# Tuning a minibinder against a DUF4926 protein

The target is a DUF4926 domain-containing protein from the Terrabacteria group, possibly a single domain of it.

Target sequence: MSDPELFDVIELLTDVPEQNLRAGTQGTIVHQYSDEIFEIEFTNTEGETLALCALPFRQFIVVWQSEYQRWVPVVEQLVQIVARLPEKAGTEVLDFARFISVRTEHRHPTRVERVAA

Starting 63-residue minibinder: MEMYFEMRDAFDEAREALREGEDGAAVMARLETAREEMRGRKSPATDRYFQRKMPFIQRLIDQ

Predicted structure:
């Protein structure tokens, strides 16, 4: 499980309009206020600080783990996203994953012409 | 937070120094000194901020 730690890179799941930040924007954890609230630094392309925001962990996911110097795998990112969703929305994600799984089997033909034969 | 502000200030100063034409090797040496100084404060996460930010400085030097 990818628990947020100091200086991890996170990705926003929701907009932060008062700071002109959009979902998908990445930032760095620079402080932890509580079990739920973290201070996030957002920068320009030169690494200069543009904003510091206190955000609840439910509004972001961890995408880079500083302690291990590694990107968080897709499956772990997905777990974080689903954990923030209401059960009904989580079920929709699961249904979509099932659809993709079935489609992937049908989209991996042997050679196209030979498969069609 | 106080350690974060000190680290951020060091990088802000480095960035400004490069914009004013200071030698990149001198700027990097100053940052490495700051890094070693802050490691001595028993903050295991300090290195991670430097690792996060150093590439931005190197990119400016390489311009």
């Amino acid at each position: 499980m990818s628990d947020p730690e100091l200086f991890d890179v996170i990705e926003l799941l929701t907009d932060v309009p008062e700071q002109n930040l959009r979902a998908g924007t990445q930032g760095t954890i620079v402080h932890q206020y509580s079990d739920e609230i973290f201070e996030i630094e957002f920068t320009n392309t030169e690494g200069e600080t543009l904003a510091l925001c206190a955000l609840p962990f439910r509004q972001f996911i961890v995408v880079w783990q500083s302690e291990y110097q590694r990107w968080v795998p897709v499956v772990e990112q997905l777990v974080q996203i689903v954990a923030r969703l209401p059960e009904k929305a989580g079920t929709e994600v699961l249904d979509f994953a099932r659809f993709i799984s079935v489609r992937t089997e049908h989209r991996h033909p042997t050679r196209v012409e030979r498969v069609a034969a | 937070m106080e350690m974060y502000f000190e680290m951020r200030d060091a990088f802000d100063e480095a960035r400004e120094a490069l914009r004013e034409g200071e030698d990149g090797a001198a700027v990097m040496a100053r940052l490495e000194t700051a890094r070693e100084e802050m490691r001595g404060r028993k903050s295991p996460a300090t290195d991670r901020y430097f690792q996060r930010k150093m590439p931005f400085i190197q990119r400016l030097i390489d311009q």

The site spans several strands and their neighboring loops. On the target, Phe7, Val30 and Leu52 offer nonpolar surface, with His31, Glu39 and Glu41 adding polar groups. An acidic loop carries Glu46, Gly47 and Glu48, while Ser66, Glu67 and Gln69 form another polar patch. The binder meets this surface with its N-terminus and its first and third helices.

Each round makes substitutions in the current lead, the best design so far. All structures and binding changes described here are computational predictions, not laboratory observations.

## Round 1: R8E and R48K

Binder Arg8, in helix 1, grazes target Glu41, Thr49 and Leu52. Binder Arg48, in helix 3, rests against target Phe7, Ser66 and Glu67.

The pair is strongly disfavored by the calculation, which finds no reliable binding arrangement. A new negative charge near target Glu41 is a plausible cause, although its effect cannot be separated from that of R48K. The starting design remains the lead.

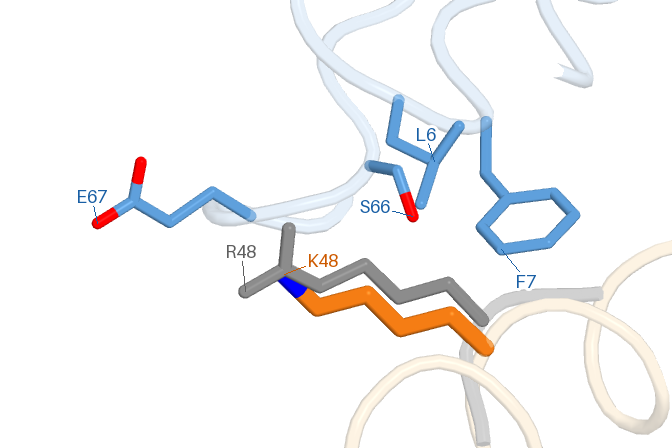
R48K beside target Leu6, Phe7, Ser66 and Glu67, with the old side chain gray, the new one orange and target residues blue. These views use one predicted model apiece and draw its polar contacts as dashes; some don't hold up in repeat predictions, and the text doesn't count them.

## Round 2: R15N and R48S

In helix 1, binder Arg15 hydrogen-bonds to the backbone of target Gly47 and lies against Glu48. Binder Arg48 contacts target Phe7, Ser66 and Glu67.

This variant underperforms in silico and is dropped. Asn15 only brushes target Glu48, Ser48 hydrogen-bonds to target Ser66 and Gln69, and binder Arg19 loses its salt bridge to target Glu46. Removing long, positive side chains beside an acidic surface may cost more than the new hydrogen bonds return.

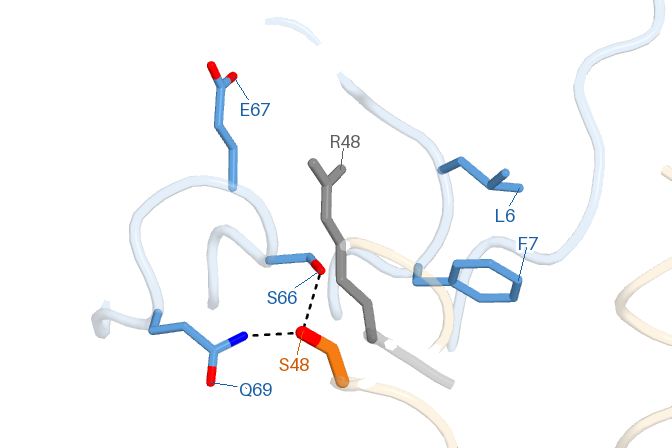
R48S with target Phe7, Ser66, Glu67 and Gln69.

## Round 3: Y49F

Binder Tyr49, in helix 3, sets its ring against target Phe7 and hydrogen-bonds to target Glu41. Phenylalanine keeps the ring but lacks the hydroxyl.

The substitution is predicted to be tolerated, with no clear gain, so the lead is unchanged. Phe49 still meets target Phe7. Elsewhere, binder Phe5 gains contact with target Leu52, while binder Met7 loosens from target Phe7. The hydroxyl appears dispensable in this setting.

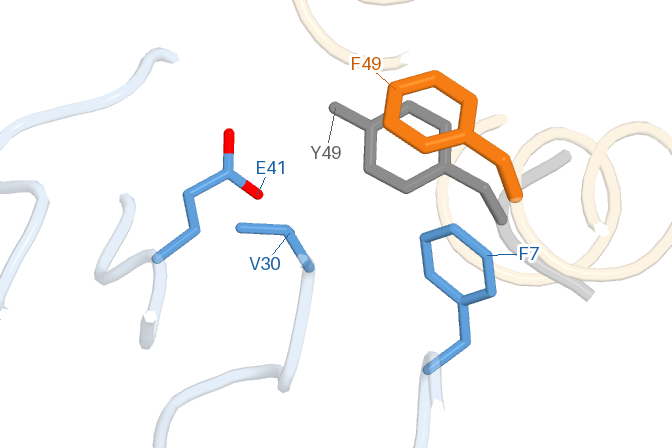
Y49F with target Phe7, Val30 and Glu41.

## Round 4: T46D

Binder Thr46 sits in helix 3 and has no persistent contact with the target.

Aspartate here is predicted to stabilize the complex, and T46D enters the current lead. Asp46 makes only glancing contact with target Leu6 and Phe7, while binder Met7 and Ala45 lose their packing against that phenylalanine. These contacts do not explain the gain. One possibility is an effect within the binder, since aspartate often suits the first turn of a helix.

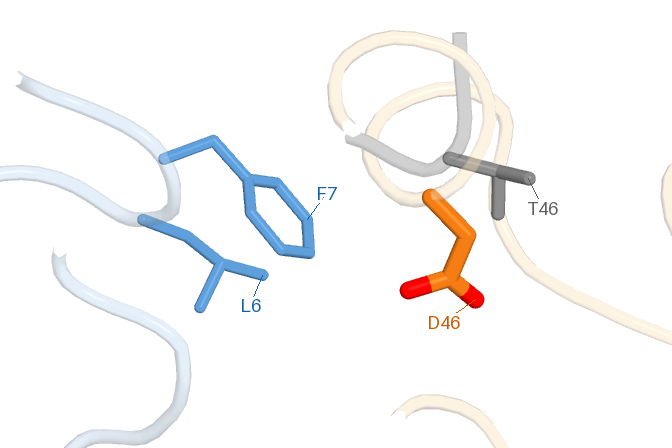
T46D beside target Leu6 and Phe7.

## Round 5: Y4H

Binder Tyr4, in helix 1, nestles against target Val30, Glu41 and Leu52 and forms a hydrogen bond with the glutamate.

Histidine is predicted to be severely damaging and is not kept. The variant cannot be placed on the target with confidence. A smaller, more polar ring probably covers this partly hydrophobic patch less well.

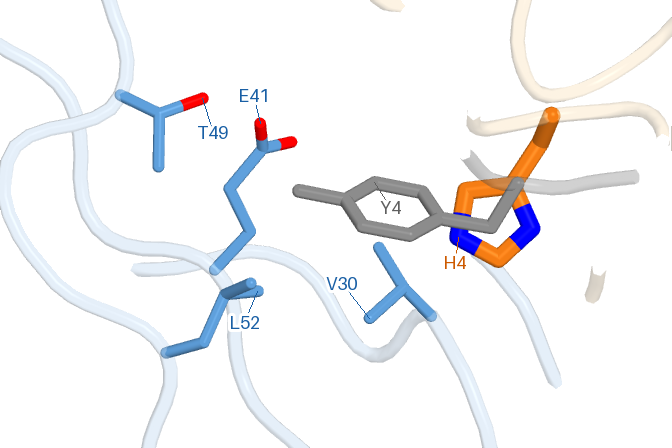
Y4H among target Val30, Glu41, Thr49 and Leu52.

## Round 6: Y49F

This substitution is now made in a lead carrying Asp46. Binder Tyr49 still touches target Phe7 and hydrogen-bonds to target Glu41.

This time the modelled interface deteriorates, and tyrosine stays. Phe49 keeps the contact with target Phe7, which binder Ala45 also regains, but the hydrogen bond is gone. Binder Arg48 and Arg52 also lose their packing against target Glu67 and Val9, respectively. The contrast with round 3 suggests that the hydroxyl's value depends on how its neighbors settle.

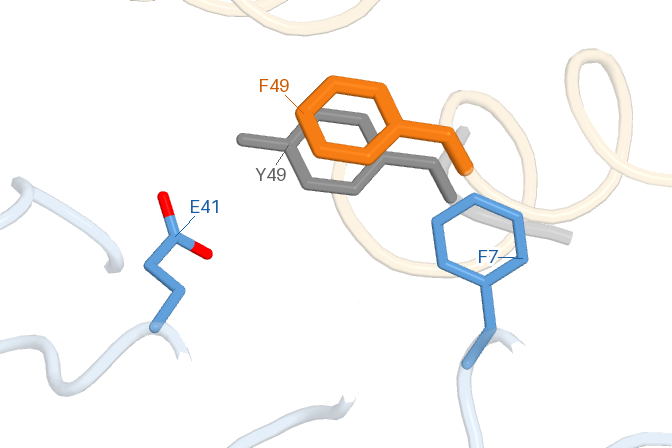
Y49F beside target Phe7 and Glu41.

## Round 7: M1F and K42M

Binder Met1, at the N-terminus, lies against target His31 and Glu39. Binder Lys42 occupies a loop and has no lasting target contact.

The calculation strongly favors the pair, and both substitutions join T46D in the current lead. Phe1 meets the same target residues as methionine did, and Met42 still has no steady partner. Binder Tyr4 gains a hydrogen bond to target Thr49, and binder Ala45 returns to target Phe7. Meanwhile, binder Arg48 gives up its packing against target Phe7, Ser66 and Glu67, and binder Asp12 approaches the like-charged target Glu48.

A rigid aromatic ring may fit against target His31 better than a flexible methionine, but neither substitution is tested alone, so the gain belongs to the pair.

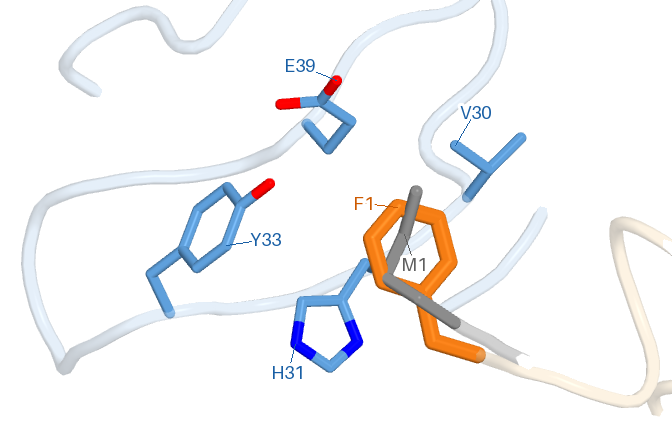
M1F with target Val30, His31, Tyr33 and Glu39.

## Round 8: M7W and R15K

Both positions lie in helix 1, where binder Met7 skims target Phe7 and binder Arg15 leans on target Glu48.

Together, the substitutions are predicted to destabilize the complex greatly, and they are discarded. No dependable pose emerges. Tryptophan may be too bulky for the space, or lysine may replace arginine poorly at the acidic loop.

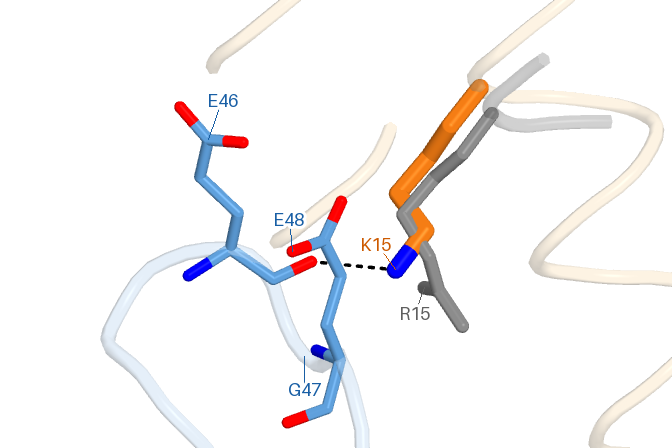
R15K near target Glu46, Gly47 and Glu48.

## Round 9: F1Q and R15K

Binder Phe1 rests on target His31 and Glu39, and binder Arg15 on target Glu48.

The variant underperforms by a wide margin in silico, so the lead stands. Gln1 touches and hydrogen-bonds to target His31 but loses Glu39, while Lys15 only grazes the acidic loop. Binder Tyr4 loses its hydrogen bond to target Thr49, and binder Arg8 its packing there. A polar bond may be a poor exchange for an aromatic surface, though R15K, shared with round 8, could also be responsible.

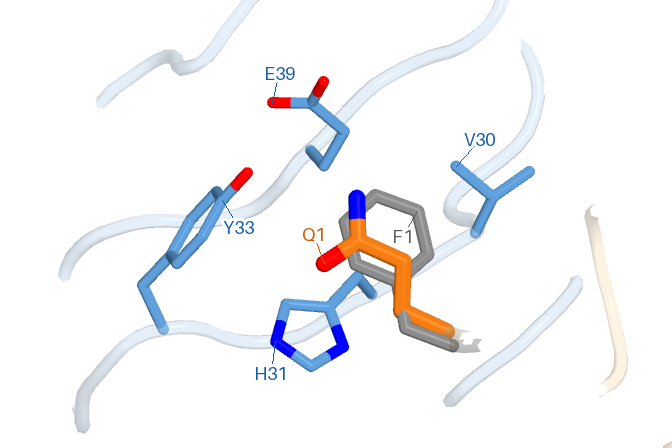
F1Q with target Val30, His31, Tyr33 and Glu39.

## Round 10: D46E and R48G

Binder Asp46 lightly contacts target Leu6 and Phe7. Binder Arg48 now hydrogen-bonds to the backbone of target Ser66 and lies along Gln69.

This combination is disfavored by the calculation and set aside. Glu46 of the binder reaches target Phe7, but Gly48 has no stable contact. Binder Arg19 loses its salt bridge to target Glu46, and binder Arg52 its hydrogen bond to target Thr28. Glycine may loosen helix 3 as well as removing contacts, and glutamate may not reproduce the benefit of aspartate.

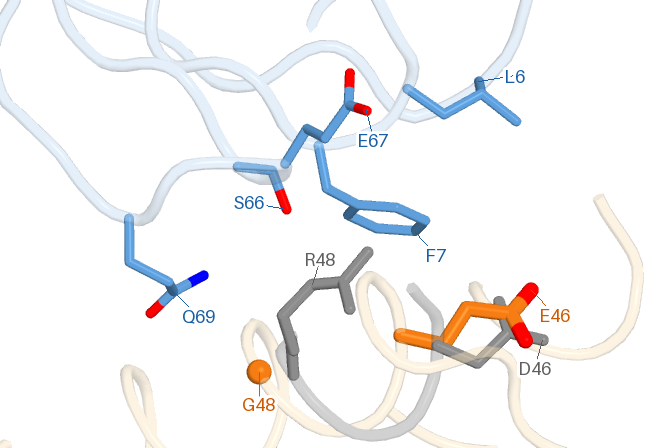
R48G and D46E with target Leu6, Phe7, Ser66, Glu67 and Gln69.

## Round 11: K53R

Binder Lys53, in helix 3, donates a hydrogen bond to the backbone of target Gly47. Arginine preserves the positive charge.

The modelled interface deteriorates sharply, and lysine is retained. Locally, Arg53 looks attractive: it keeps the backbone bond and adds a salt bridge to target Glu41. However, the links from binder Tyr4 and Arg8 to target Thr49 are lost. The larger guanidinium group may disturb the seating of helix 1, a reminder to look beyond the substituted residue.

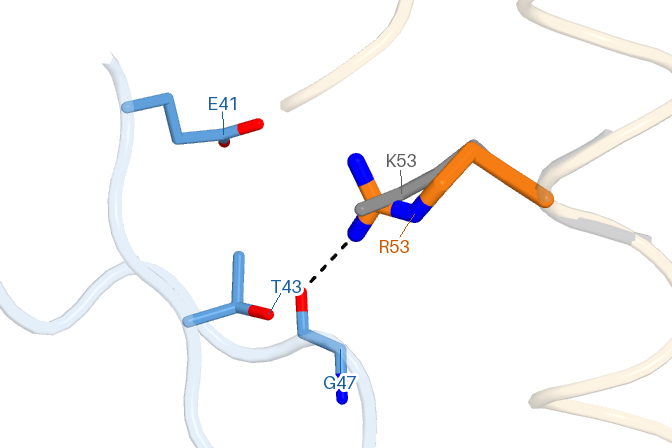
K53R with target Glu41, Thr43 and Gly47.

## Round 12: Y4H and L60R

Binder Tyr4 contacts target Val30 and Leu52 and hydrogen-bonds to Glu41 and Thr49. Binder Leu60, late in helix 3, sits against target Glu46.

The pair is predicted to be highly damaging and is not carried forward. His4 keeps target Val30 and the bond to Glu41, but loses Leu52 and Thr49. Arg60 scarcely reaches target Glu46 and Glu48, and binder Arg19 loses its salt bridge to the former. Poorer coverage by histidine would agree with round 5, while the share of L60R is unknown.

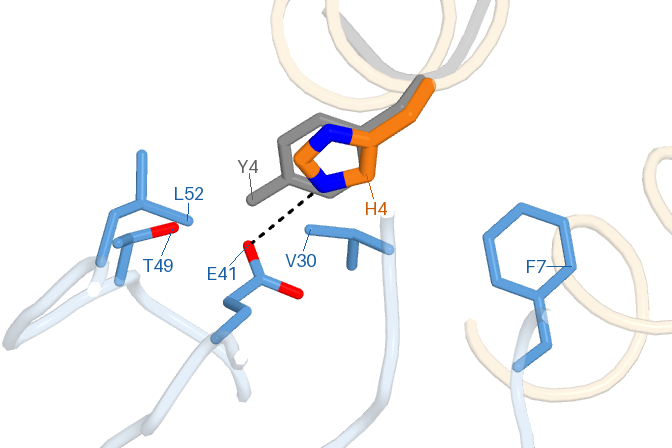
Y4H with target Phe7, Val30, Glu41, Thr49 and Leu52.

## Round 13: R48Y and Y49V

Binder Arg48 engages target Ser66 and Gln69. Its neighbor Tyr49 lies against target Phe7 and Thr28 and hydrogen-bonds to Glu41.

The calculation heavily disfavors this variant and yields no trustworthy pose, leaving the lead unchanged. Short, branched valine probably cannot replace the ring against target Phe7, and it suits helices less well. Tyrosine at binder position 48 may add to the cost.

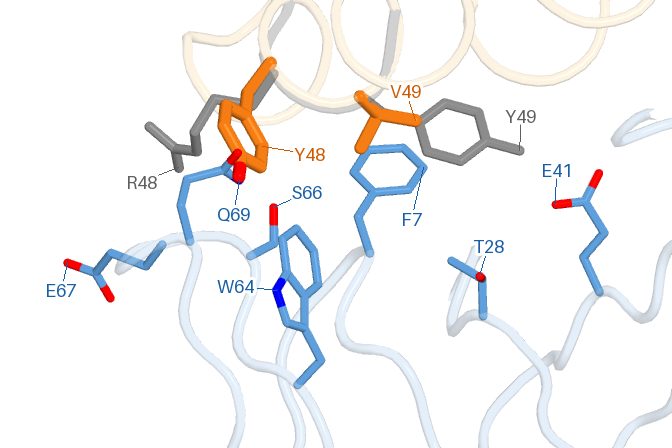
Y49V and R48Y, laid onto the current lead's pose, near target Phe7, Thr28, Glu41, Ser66 and Gln69.

## Round 14: R52E

Binder Arg52, in helix 3, hydrogen-bonds to target Thr28 and the backbone of Phe7, and rests against target Trp64.

Reversing this charge is predicted to destabilize the complex severely, so arginine stays. The variant's binding geometry is uncertain. Glutamate is shorter and cannot donate arginine's hydrogen bonds, and its charge probably suits this acidic target poorly.

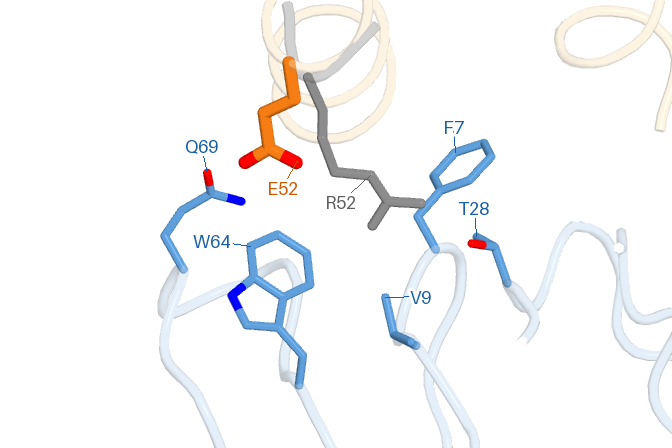
R52E, overlaid on the current lead's pose, with target Phe7, Val9, Thr28, Trp64 and Gln69.

## Round 15: R19K

Binder Arg19, in helix 1, forms salt bridges with target Glu46 and Glu48.

In silico, lysine performs about as well, and the lead keeps arginine. Lys19 has no persistent target contact, and binder Tyr4 loses its bond to target Thr49, while binder Asp12 moves away from target Glu48. The salt bridges may contribute little, or reduced repulsion may offset their loss.

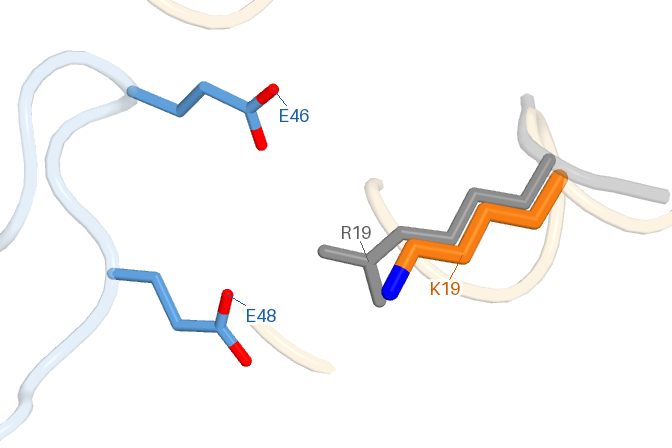
R19K beside target Glu46 and Glu48.

## Round 16: Y49F

The substitution returns in a lead that also carries Phe1 and Met42. Here binder Tyr49 touches target Phe7 and Thr28 and hydrogen-bonds to Glu41.

The change is predicted to be tolerated but offers no advantage, and it is not adopted. Phe49 keeps the ring contacts without the hydrogen bond, which suggests that the ring matters more than the hydroxyl. Binder Tyr4 and Arg8 lose their links to target Thr49 at no evident cost, so those losses alone are unlikely to explain rounds 9 and 11.

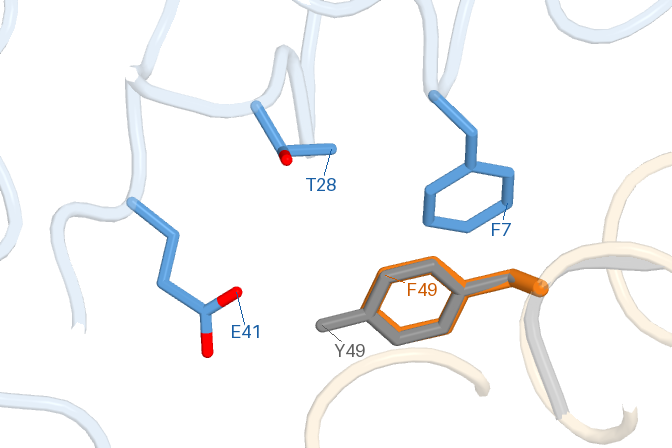
Y49F with target Phe7, Thr28 and Glu41.

## The resulting design

The best design overall comes from round 7 and carries M1F, K42M and T46D. It far outperforms the starting design in silico, and its interface is predicted with confidence.

Final sequence: FEMYFEMRDAFDEAREALREGEDGAAVMARLETAREEMRGRMSPADDRYFQRKMPFIQRLIDQ

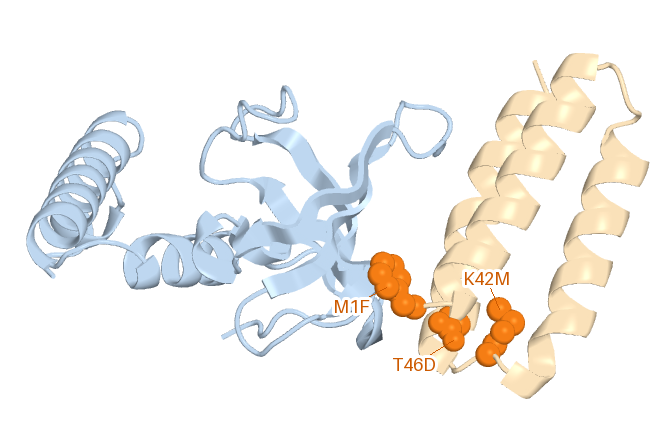
The whole final complex, with the target pale blue, the binder pale orange and side chains that differ from the start as orange spheres.

## What this target wants from a binder

The predictions favor aromatic side chains along the site: binder Tyr4 against target Val30, Glu41 and Leu52, and a ring at binder position 49 against target Phe7, with tyrosine the safer choice. They also favor binder Phe1 against target His31 and Glu39, at least together with Met42 in the binder's loop.

In helix 3, single substitutions support aspartate at position 46, arginine at 52 to reach target Thr28 and Trp64, and lysine at 53 to meet the backbone of target Gly47. Binder Arg15 and Arg48 seem worth keeping, although they are only ever changed alongside other residues. Binder position 19 accepts arginine or lysine.

The calculations argue most directly against histidine at binder position 4, glutamate at 52 and arginine at 53. Paired substitutions also suggest caution with an acid at 8, a bulky ring at 7 or a small side chain at 49. An added hydrogen bond or salt bridge does not by itself secure better predicted binding to this target.